The target is the response regulatory domain of the peroxide stress-activated histidine kinase Mak3 from Schizosaccharomyces pombe.

Target sequence: KILIAEDNPIVRMTLKKQLEHLGMDVDAAEDGKETLQIFESHPDNYYQVCFVDYHMPVYDGLEVTRRMRKIERKHGCAPLPIFALTADMQPTMETQFQEVGITHYLSKPFKKETLIKMLLQYL

Starting nanobody, numbered sequentially rather than by an antibody scheme: QVQLVETGGGLVQAGGSLRLSCAASGNVSSINPMGWYRQAPGKQRELVAAILNPEMIDYADSVQGRFTISRDNAKNAVYLQMNSLTPEDTAVYFCNARVRDPDRGGLIEEYWGQGTQVTVSS

In silico complex, binder last:
Amino acid sequence: KILIAEDNPIVRMTLKKQLEHLGMDVDAAEDGKETLQIFESHPDNYYQVCFVDYHMPVYDGLEVTRRMRKIERKHGCAPLPIFALTADMQPTMETQFQEVGITHYLSKPFKKETLIKMLLQYL
Amino acid sequence: QVQLVETGGGLVQAGGSLRLSCAASGNVSSINPMGWYRQAPGKQRELVAAILNPEMIDYADSVQGRFTISRDNAKNAVYLQMNSLTPEDTAVYFCNARVRDPDRGGLIEEYWGQGTQVTVSS
């Protein structure tokens, strides 16, 4: 079960369909607050991977990650693998990703082969 | 608890074929990725192929087109068909499974077999 968070409806649907074609079950959110609401509405360890857009309204990808990590520490769960989606990687982003606990990032647009490789490593 | 048992290794001449099998026991299911890695003397262990389902397969560049990974969920087994073997394929081949452990907060546990030797003579 995969959670995706992306505010662009075309990118969100494209990623959802790509993942479903690979045999994954996908829940999708349009902003950071909805992402957290969906995450919290399910039992611990319900999701195996999360893709989160770096730029989202309400809570961005960094803040969503920060809040998820707090919930996981409180519950004693293993960290959910979280992949940040970005169109343009800036030098300061890697430090920010490490500080909040983002597992890896993917540059948009990304290839199906890259999705397969990452999923096989983290599922 | 997962146990992985590899079979099918051996000595083969260059250009030949071998089929490796890995039988899994314990808490491994169709939702857990499985794969094959290899380690040649003096080198680091490297991925050969990984599979979750027929749509999710990854091969190392060095084996693409020559090796085929497959999985039989009913037998809880994974296979590696190795064709057009060269001496560079000589290594110990290890079966791998990744299993999420709900008792440890969902940590991903990696399990490895004992390895099976594949030797390709020229």

Every structure and every statement about binding here comes from computational prediction, not from measurement.

## Design 1: Position 55

E55A leaves predicted affinity essentially unchanged. In the binder's CDR2 loop, Glu55 rests against target Leu22, and alanine keeps that contact, suggesting that the carboxylate contributes little. The starting design remains the incumbent, the best so far.

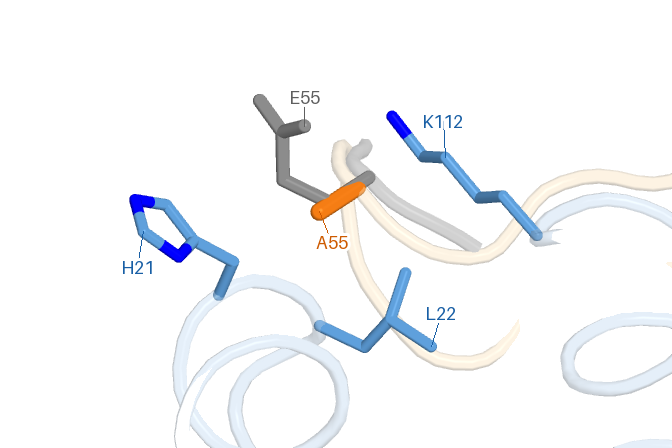
E55A beside target His21 and Leu22, with the old side chain gray, the new one orange and target residues blue. Throughout, dashed lines are the polar contacts of just the one model drawn; the description keeps to bonds found in a majority of the models.

## Design 2: Three sites in CDR3

R100K+G106E+L107F scores below the incumbent. Before the change, binder Arg100 hydrogen-bonds to the backbone of target Gln48 and Tyr122, while Gly106 grazes target Asn45 and Ala78, and Leu107 lies against Ala78. The variant cannot be placed reliably, so no single substitution can be blamed, and none is kept.

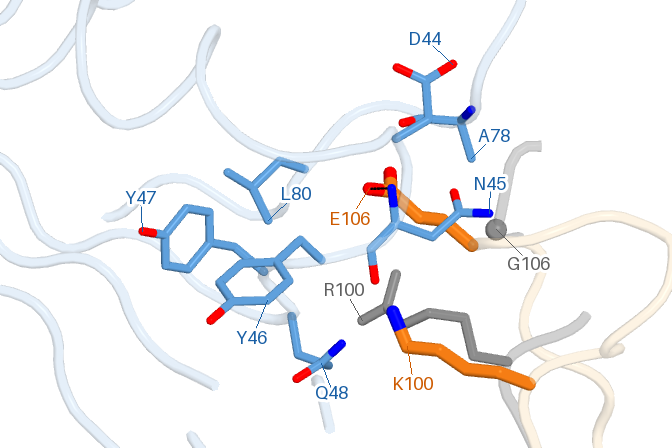
R100K and G106E near target Asn45, Gln48 and Ala78.

## Design 3: Positions 55 and 108

E55R+I108L is expected to enhance affinity. Arg55 retains the contact with target Leu22 and also lies against target His21, to which it forms a hydrogen bond. In CDR3, Leu108 gives up isoleucine's contact with target Tyr122 and only brushes Gln121 and Leu123. Arginine's long, hydrogen-donating side chain is the more plausible source of the gain, although it is not tested alone. This design becomes the incumbent.

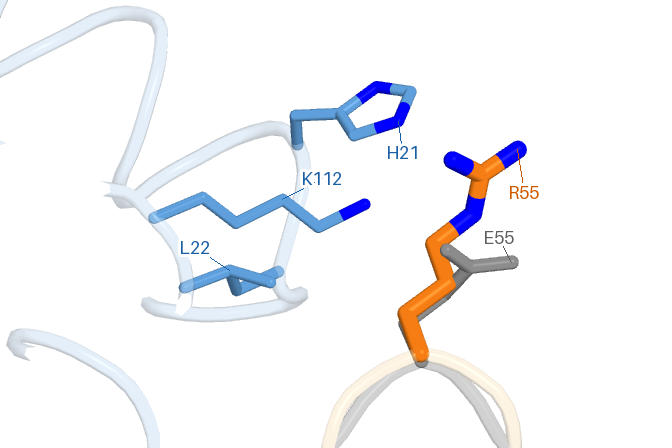
E55R beside target His21 and Leu22.

## Design 4: Positions 50, 59 and 105

With A50L+Y59K+G105A, predicted affinity holds about level. The larger Leu50 makes fuller contact with target Leu120, while Lys59 loses tyrosine's faint contact with target Lys117. Ala105 preserves glycine's backbone hydrogen bond to target Ala78, so a methyl group appears to fit there. Small gains and losses may cancel, and the incumbent stands.

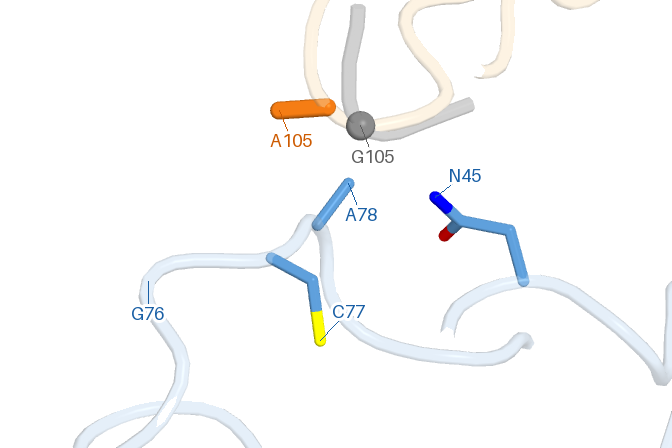
G105A near target Asn45, Gly76, Cys77 and Ala78.

## Design 5: Positions 58 and 106

Predicted affinity decreases with D58N+G106R. Binder Asp58 forms a salt bridge with target Lys117; neutral asparagine still touches the lysine but cannot pair with its charge. Arg106 merely skims target Ala78, and neighboring Gly105 loses its backbone hydrogen bond to that residue. Either loss could explain the decline, and both substitutions are discarded.

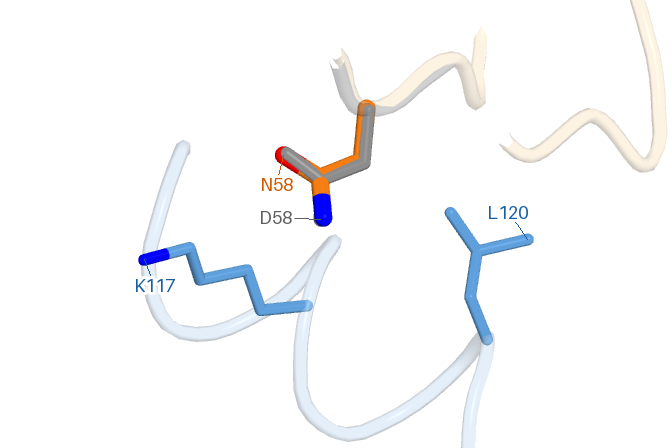
D58N beside target Lys117 and Leu120.

## Design 6: Positions 53, 100 and 105

N53A+R100N+G105D is predicted to destabilize the complex severely. In the incumbent, Asn53, Arg100 and Gly105 hydrogen-bond to the target backbone at Leu22, Tyr122 and Ala78, respectively. Alanine has no side-chain donor, and asparagine lacks arginine's reach. The variant has no dependable binding geometry, perhaps because several anchors are disturbed together.

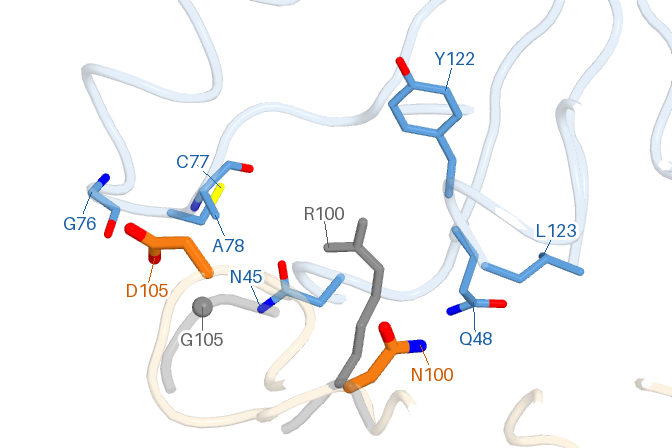
R100N and G105D, laid onto the incumbent's pose, near target Gln48, Ala78 and Tyr122.

## Design 7: Three sites in CDR2

R55G+M56L+D58S scores far below the incumbent. Binder Met56 sits in a hydrophobic patch formed by target Leu22, Met24, Leu119 and Leu120. Leucine preserves its nonpolar character, but the flanking substitutions remove the groups that bond to target His21 and Lys117. Their combined loss may be why no convincing complex emerges.

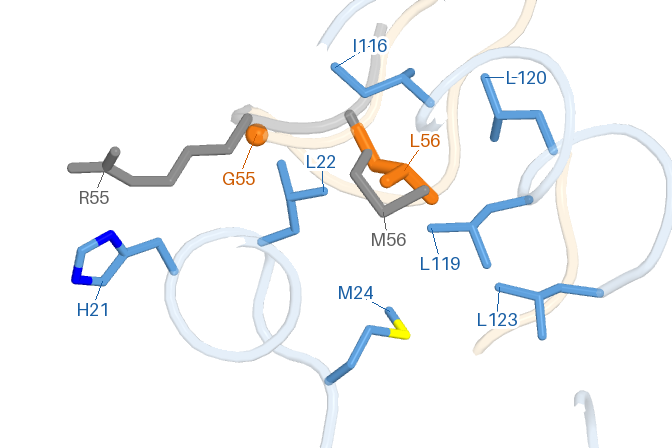
M56L and R55G near target His21, Leu22, Met24 and Leu120.

## Design 8: Positions 52, 56 and 57

L52I+M56V+I57W is expected to reduce affinity sharply. Binder Leu52 and Ile57 lightly touch the same patch as Met56, both near target Leu120. Valine may be too short to fill the space methionine leaves, and tryptophan may crowd the edge, but the variant's placement is too uncertain to tell.

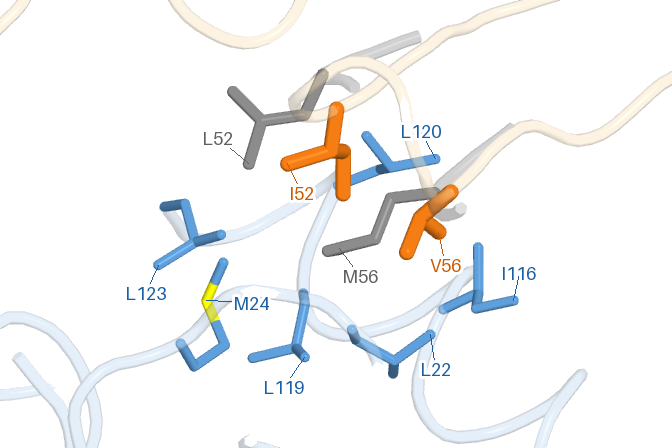
M56V and L52I, laid onto the incumbent's pose, near target Leu22, Met24 and Leu120.

## Design 9: Positions 53, 57 and 108

For N53D+I57P+L108M, predicted affinity falls steeply, and the binding mode is unresolved. Aspartate cannot donate a hydrogen bond as Asn53 probably does to the backbone of target Leu22. Binder residues 57 and 108 make only marginal contacts beforehand, although proline could distort CDR2. The incumbent is unchanged.

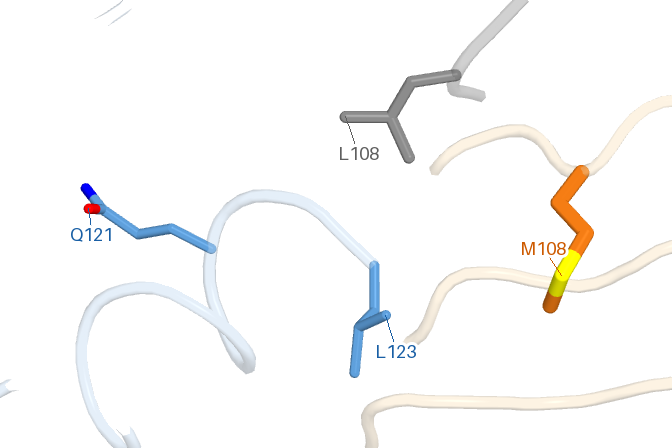
L108M, laid onto the incumbent's pose, beside target Gln121 and Leu123.

## Design 10: Positions 33, 56 and 100

P33V+M56I+R100K is predicted to stabilize the complex. In CDR1, Val33 keeps proline's contact with target Leu123 and adds Leu120. Ile56 still meets target Leu22, Met24 and Leu120, exchanging Leu119 for Ile116. Lys100 loses arginine's hydrogen bond to target Tyr122 and only grazes Asn45 and Gln48.

Elsewhere, binder Asn32 settles against target Leu123 and binder Leu52 against Met24, while binder Arg98 hydrogen-bonds to the backbone of Leu120. A closer fit around the hydrophobic patch probably accounts for the gain, though no substitution is isolated. All three pass into the new incumbent, including R100K, which was discarded in different company in design 2.

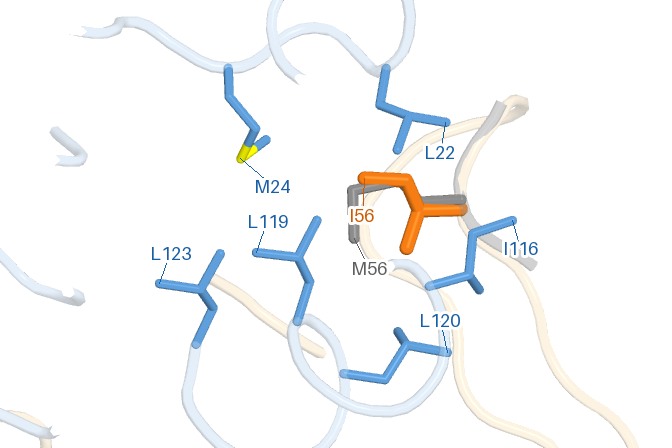
M56I among target Leu22, Met24, Ile116, Leu119 and Leu120.

## Design 11: Positions 98, 105 and 107

R98L+G105F+L107F lowers predicted affinity drastically, leaving no trustworthy model of the complex. The incumbent's Arg98 hydrogen-bonds to the backbone of target Leu120, Gln121 and Leu123. Exposed carbonyls at the end of a helix suit a positive hydrogen donor, a role leucine's side chain cannot fill. The phenylalanines may also crowd the loops bearing target Asn45 and Ala78.

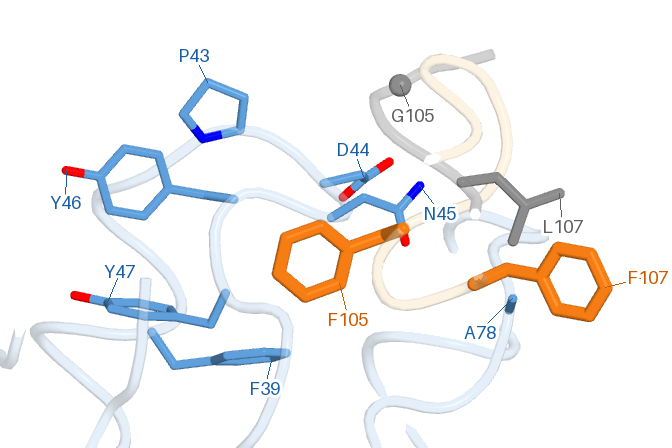
G105F and L107F, laid onto the incumbent's pose, near target Asn45 and Ala78.

## Design 12: Positions 55, 56 and 108

R55L+I56G+L108W is expected to reduce affinity greatly. Leucine cannot reproduce Arg55's hydrogen bond, now made to the backbone of target His21. Glycine removes the side chain that fills the hydrophobic patch, and tryptophan adds bulk where Leu108 meets target Leu123. Any of these could contribute, as the variant finds no reliable position.

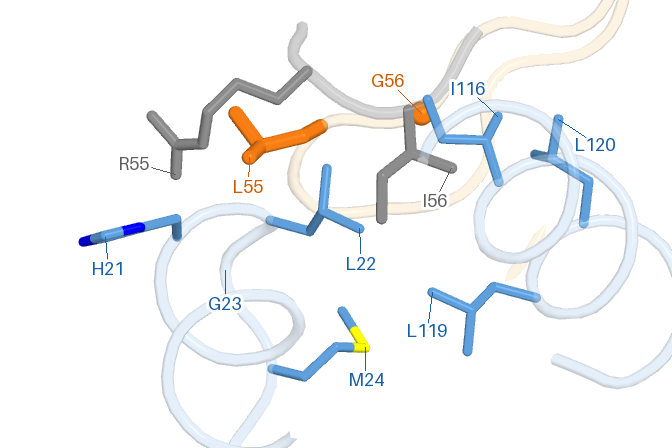
R55L and I56G, laid onto the incumbent's pose, near target His21, Leu22, Met24 and Leu120.

## Design 13: Position 56

I56S alone is predicted to destabilize the complex strongly. Serine gains a hydrogen bond to the backbone of target Leu22 but forfeits isoleucine's nonpolar contacts with Leu22, Met24, Ile116 and Leu120. The effect spreads: binder Ala50 loses its packing against target Leu120, and binder Asp58 its packing against Lys117. This single substitution suggests that hydrophobic bulk here supports the surrounding interface, and that one hydrogen bond is a poor replacement. Ile56 stays.

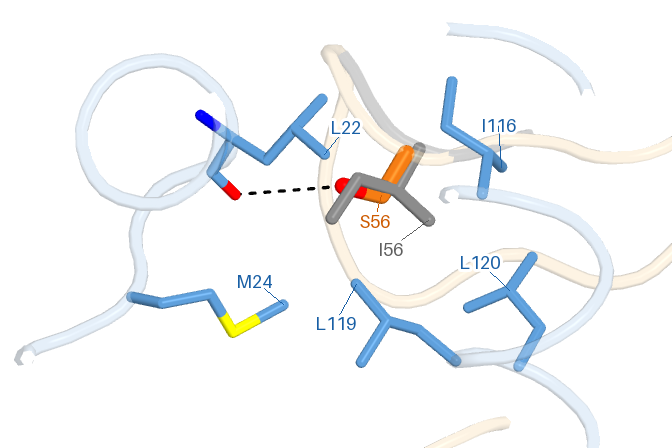
I56S among target Leu22, Met24, Ile116 and Leu120.

## Design 14: Position 102

Predicted affinity increases with P102I. In CDR3, Pro102 has no consistent contact with the target, and isoleucine only brushes target Asn45. The backbone of binder Gly105 loses a hydrogen bond to Asn45, while binder Lys100 now bonds to that residue's backbone. These contacts do not clearly explain the gain; removing proline may let the loop settle differently. This design becomes the incumbent.

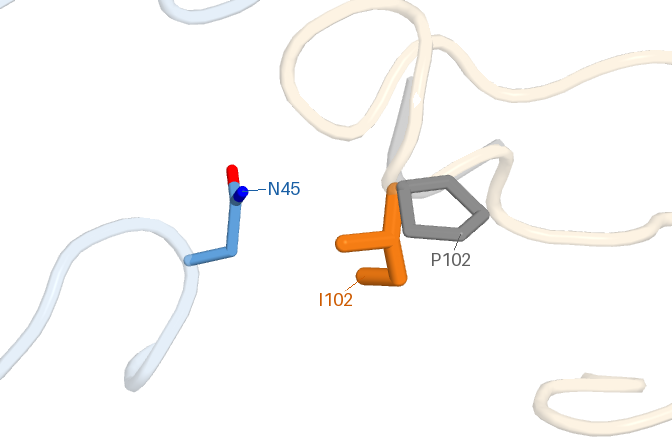
P102I beside target Asn45, with the previous binder laid onto the new pose.

## Design 15: Positions 56 and 100

I56L+K100E scores below the incumbent. Leu56 stays in the hydrophobic patch but exchanges target Met24 for Leu119. Glu100 cannot donate lysine's hydrogen bond to the backbone of target Asn45 and makes only glancing contact with Gln48. Binder Leu107 and Leu108 gain contacts, but Gly105 loses its bond to target Ala78. Either the altered packing or the charge reversal may be responsible, and neither is kept.

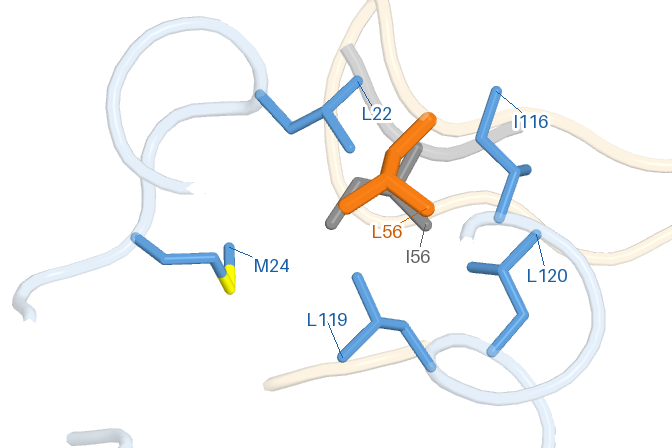
I56L among target Leu22, Met24, Ile116, Leu119 and Leu120.

## Design 16: Positions 33 and 51

V33W+I51V brings a large drop in predicted affinity. Binder Val33 fits against target Leu120 and Leu123, whereas Ile51 has only slight contact with Leu120. Tryptophan may be too large for a site that accepts proline and valine, although the variant is modelled too uncertainly to confirm a clash.

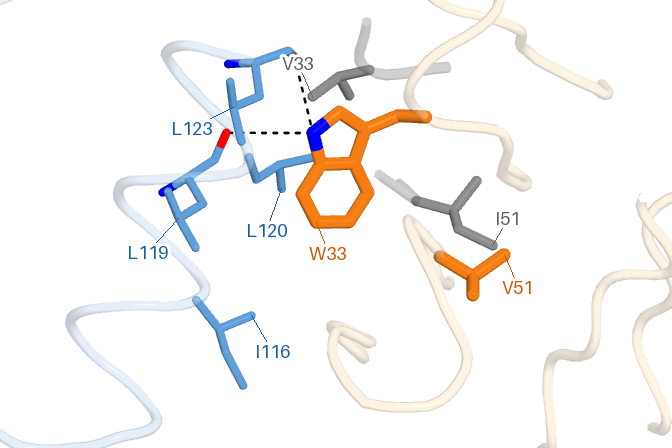
V33W and I51V near target Ile116, Leu120 and Leu123.

## Design 17: Positions 52 and 107

L52P+L107R scores far below the incumbent, with no well-defined binding orientation. Binder Leu52 lies against target Met24, while Leu107 only skims target Ala78. Proline could both remove the Met24 contact and bend the backbone leading to Asn53 and Ile56, but an effect of the arginine cannot be excluded.

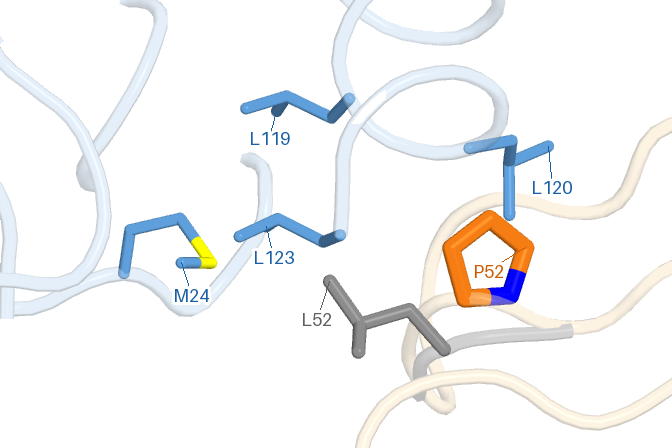
L52P, laid onto the incumbent's pose, near target Met24, Leu120 and Leu123.

## What the target asks of a binder

The best overall is design 14, which carries P33V+E55R+M56I+R100K+P102I+I108L. Its predicted affinity is far above that of the starting nanobody, and its interface is modelled with moderate confidence.

Final sequence: QVQLVETGGGLVQAGGSLRLSCAASGNVSSINVMGWYRQAPGKQRELVAAILNPRIIDYADSVQGRFTISRDNAKNAVYLQMNSLTPEDTAVYFCNARVKDIDRGGLLEEYWGQGTQVTVSS

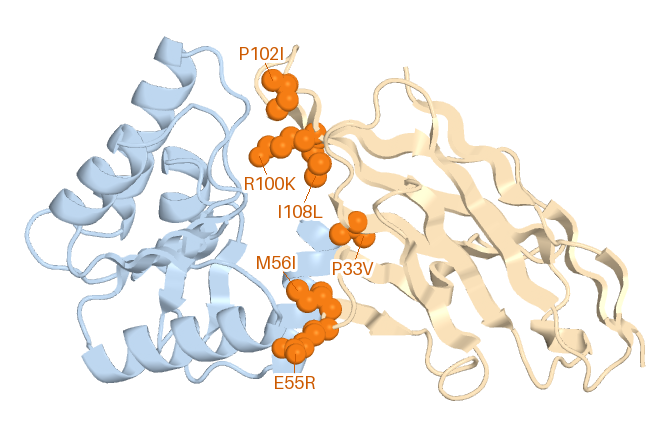
The whole final complex, with the target pale blue, the binder pale orange and side chains that differ from the start as orange spheres.

The predictions favor medium-sized nonpolar side chains over the target's patch of Leu22, Met24, Ile116, Leu120 and Leu123. Binder Ile56 is the most clearly supported, with Val33, Ala50, Leu52 and Leu108 completing the cover.

Around this core, they favor hydrogen donors facing the target's backbone: binder Asn53 at Leu22, Arg55 at His21, Arg98 at Leu120, Gln121 and Leu123, and Lys100 at Asn45. An acidic residue at binder position 58 complements target Lys117. In CDR3, a small residue at 105 suits the backbone pairing with target Ala78, and isoleucine is preferred to proline at 102.

The clearest thing to avoid is a small polar residue at binder position 56. The predictions also disfavor large aromatics at 33, 57, 105, 107 and 108, proline at 52 or 57, and removal of the peripheral donors or the salt bridge, though these warnings rest on combined substitutions and are less certain.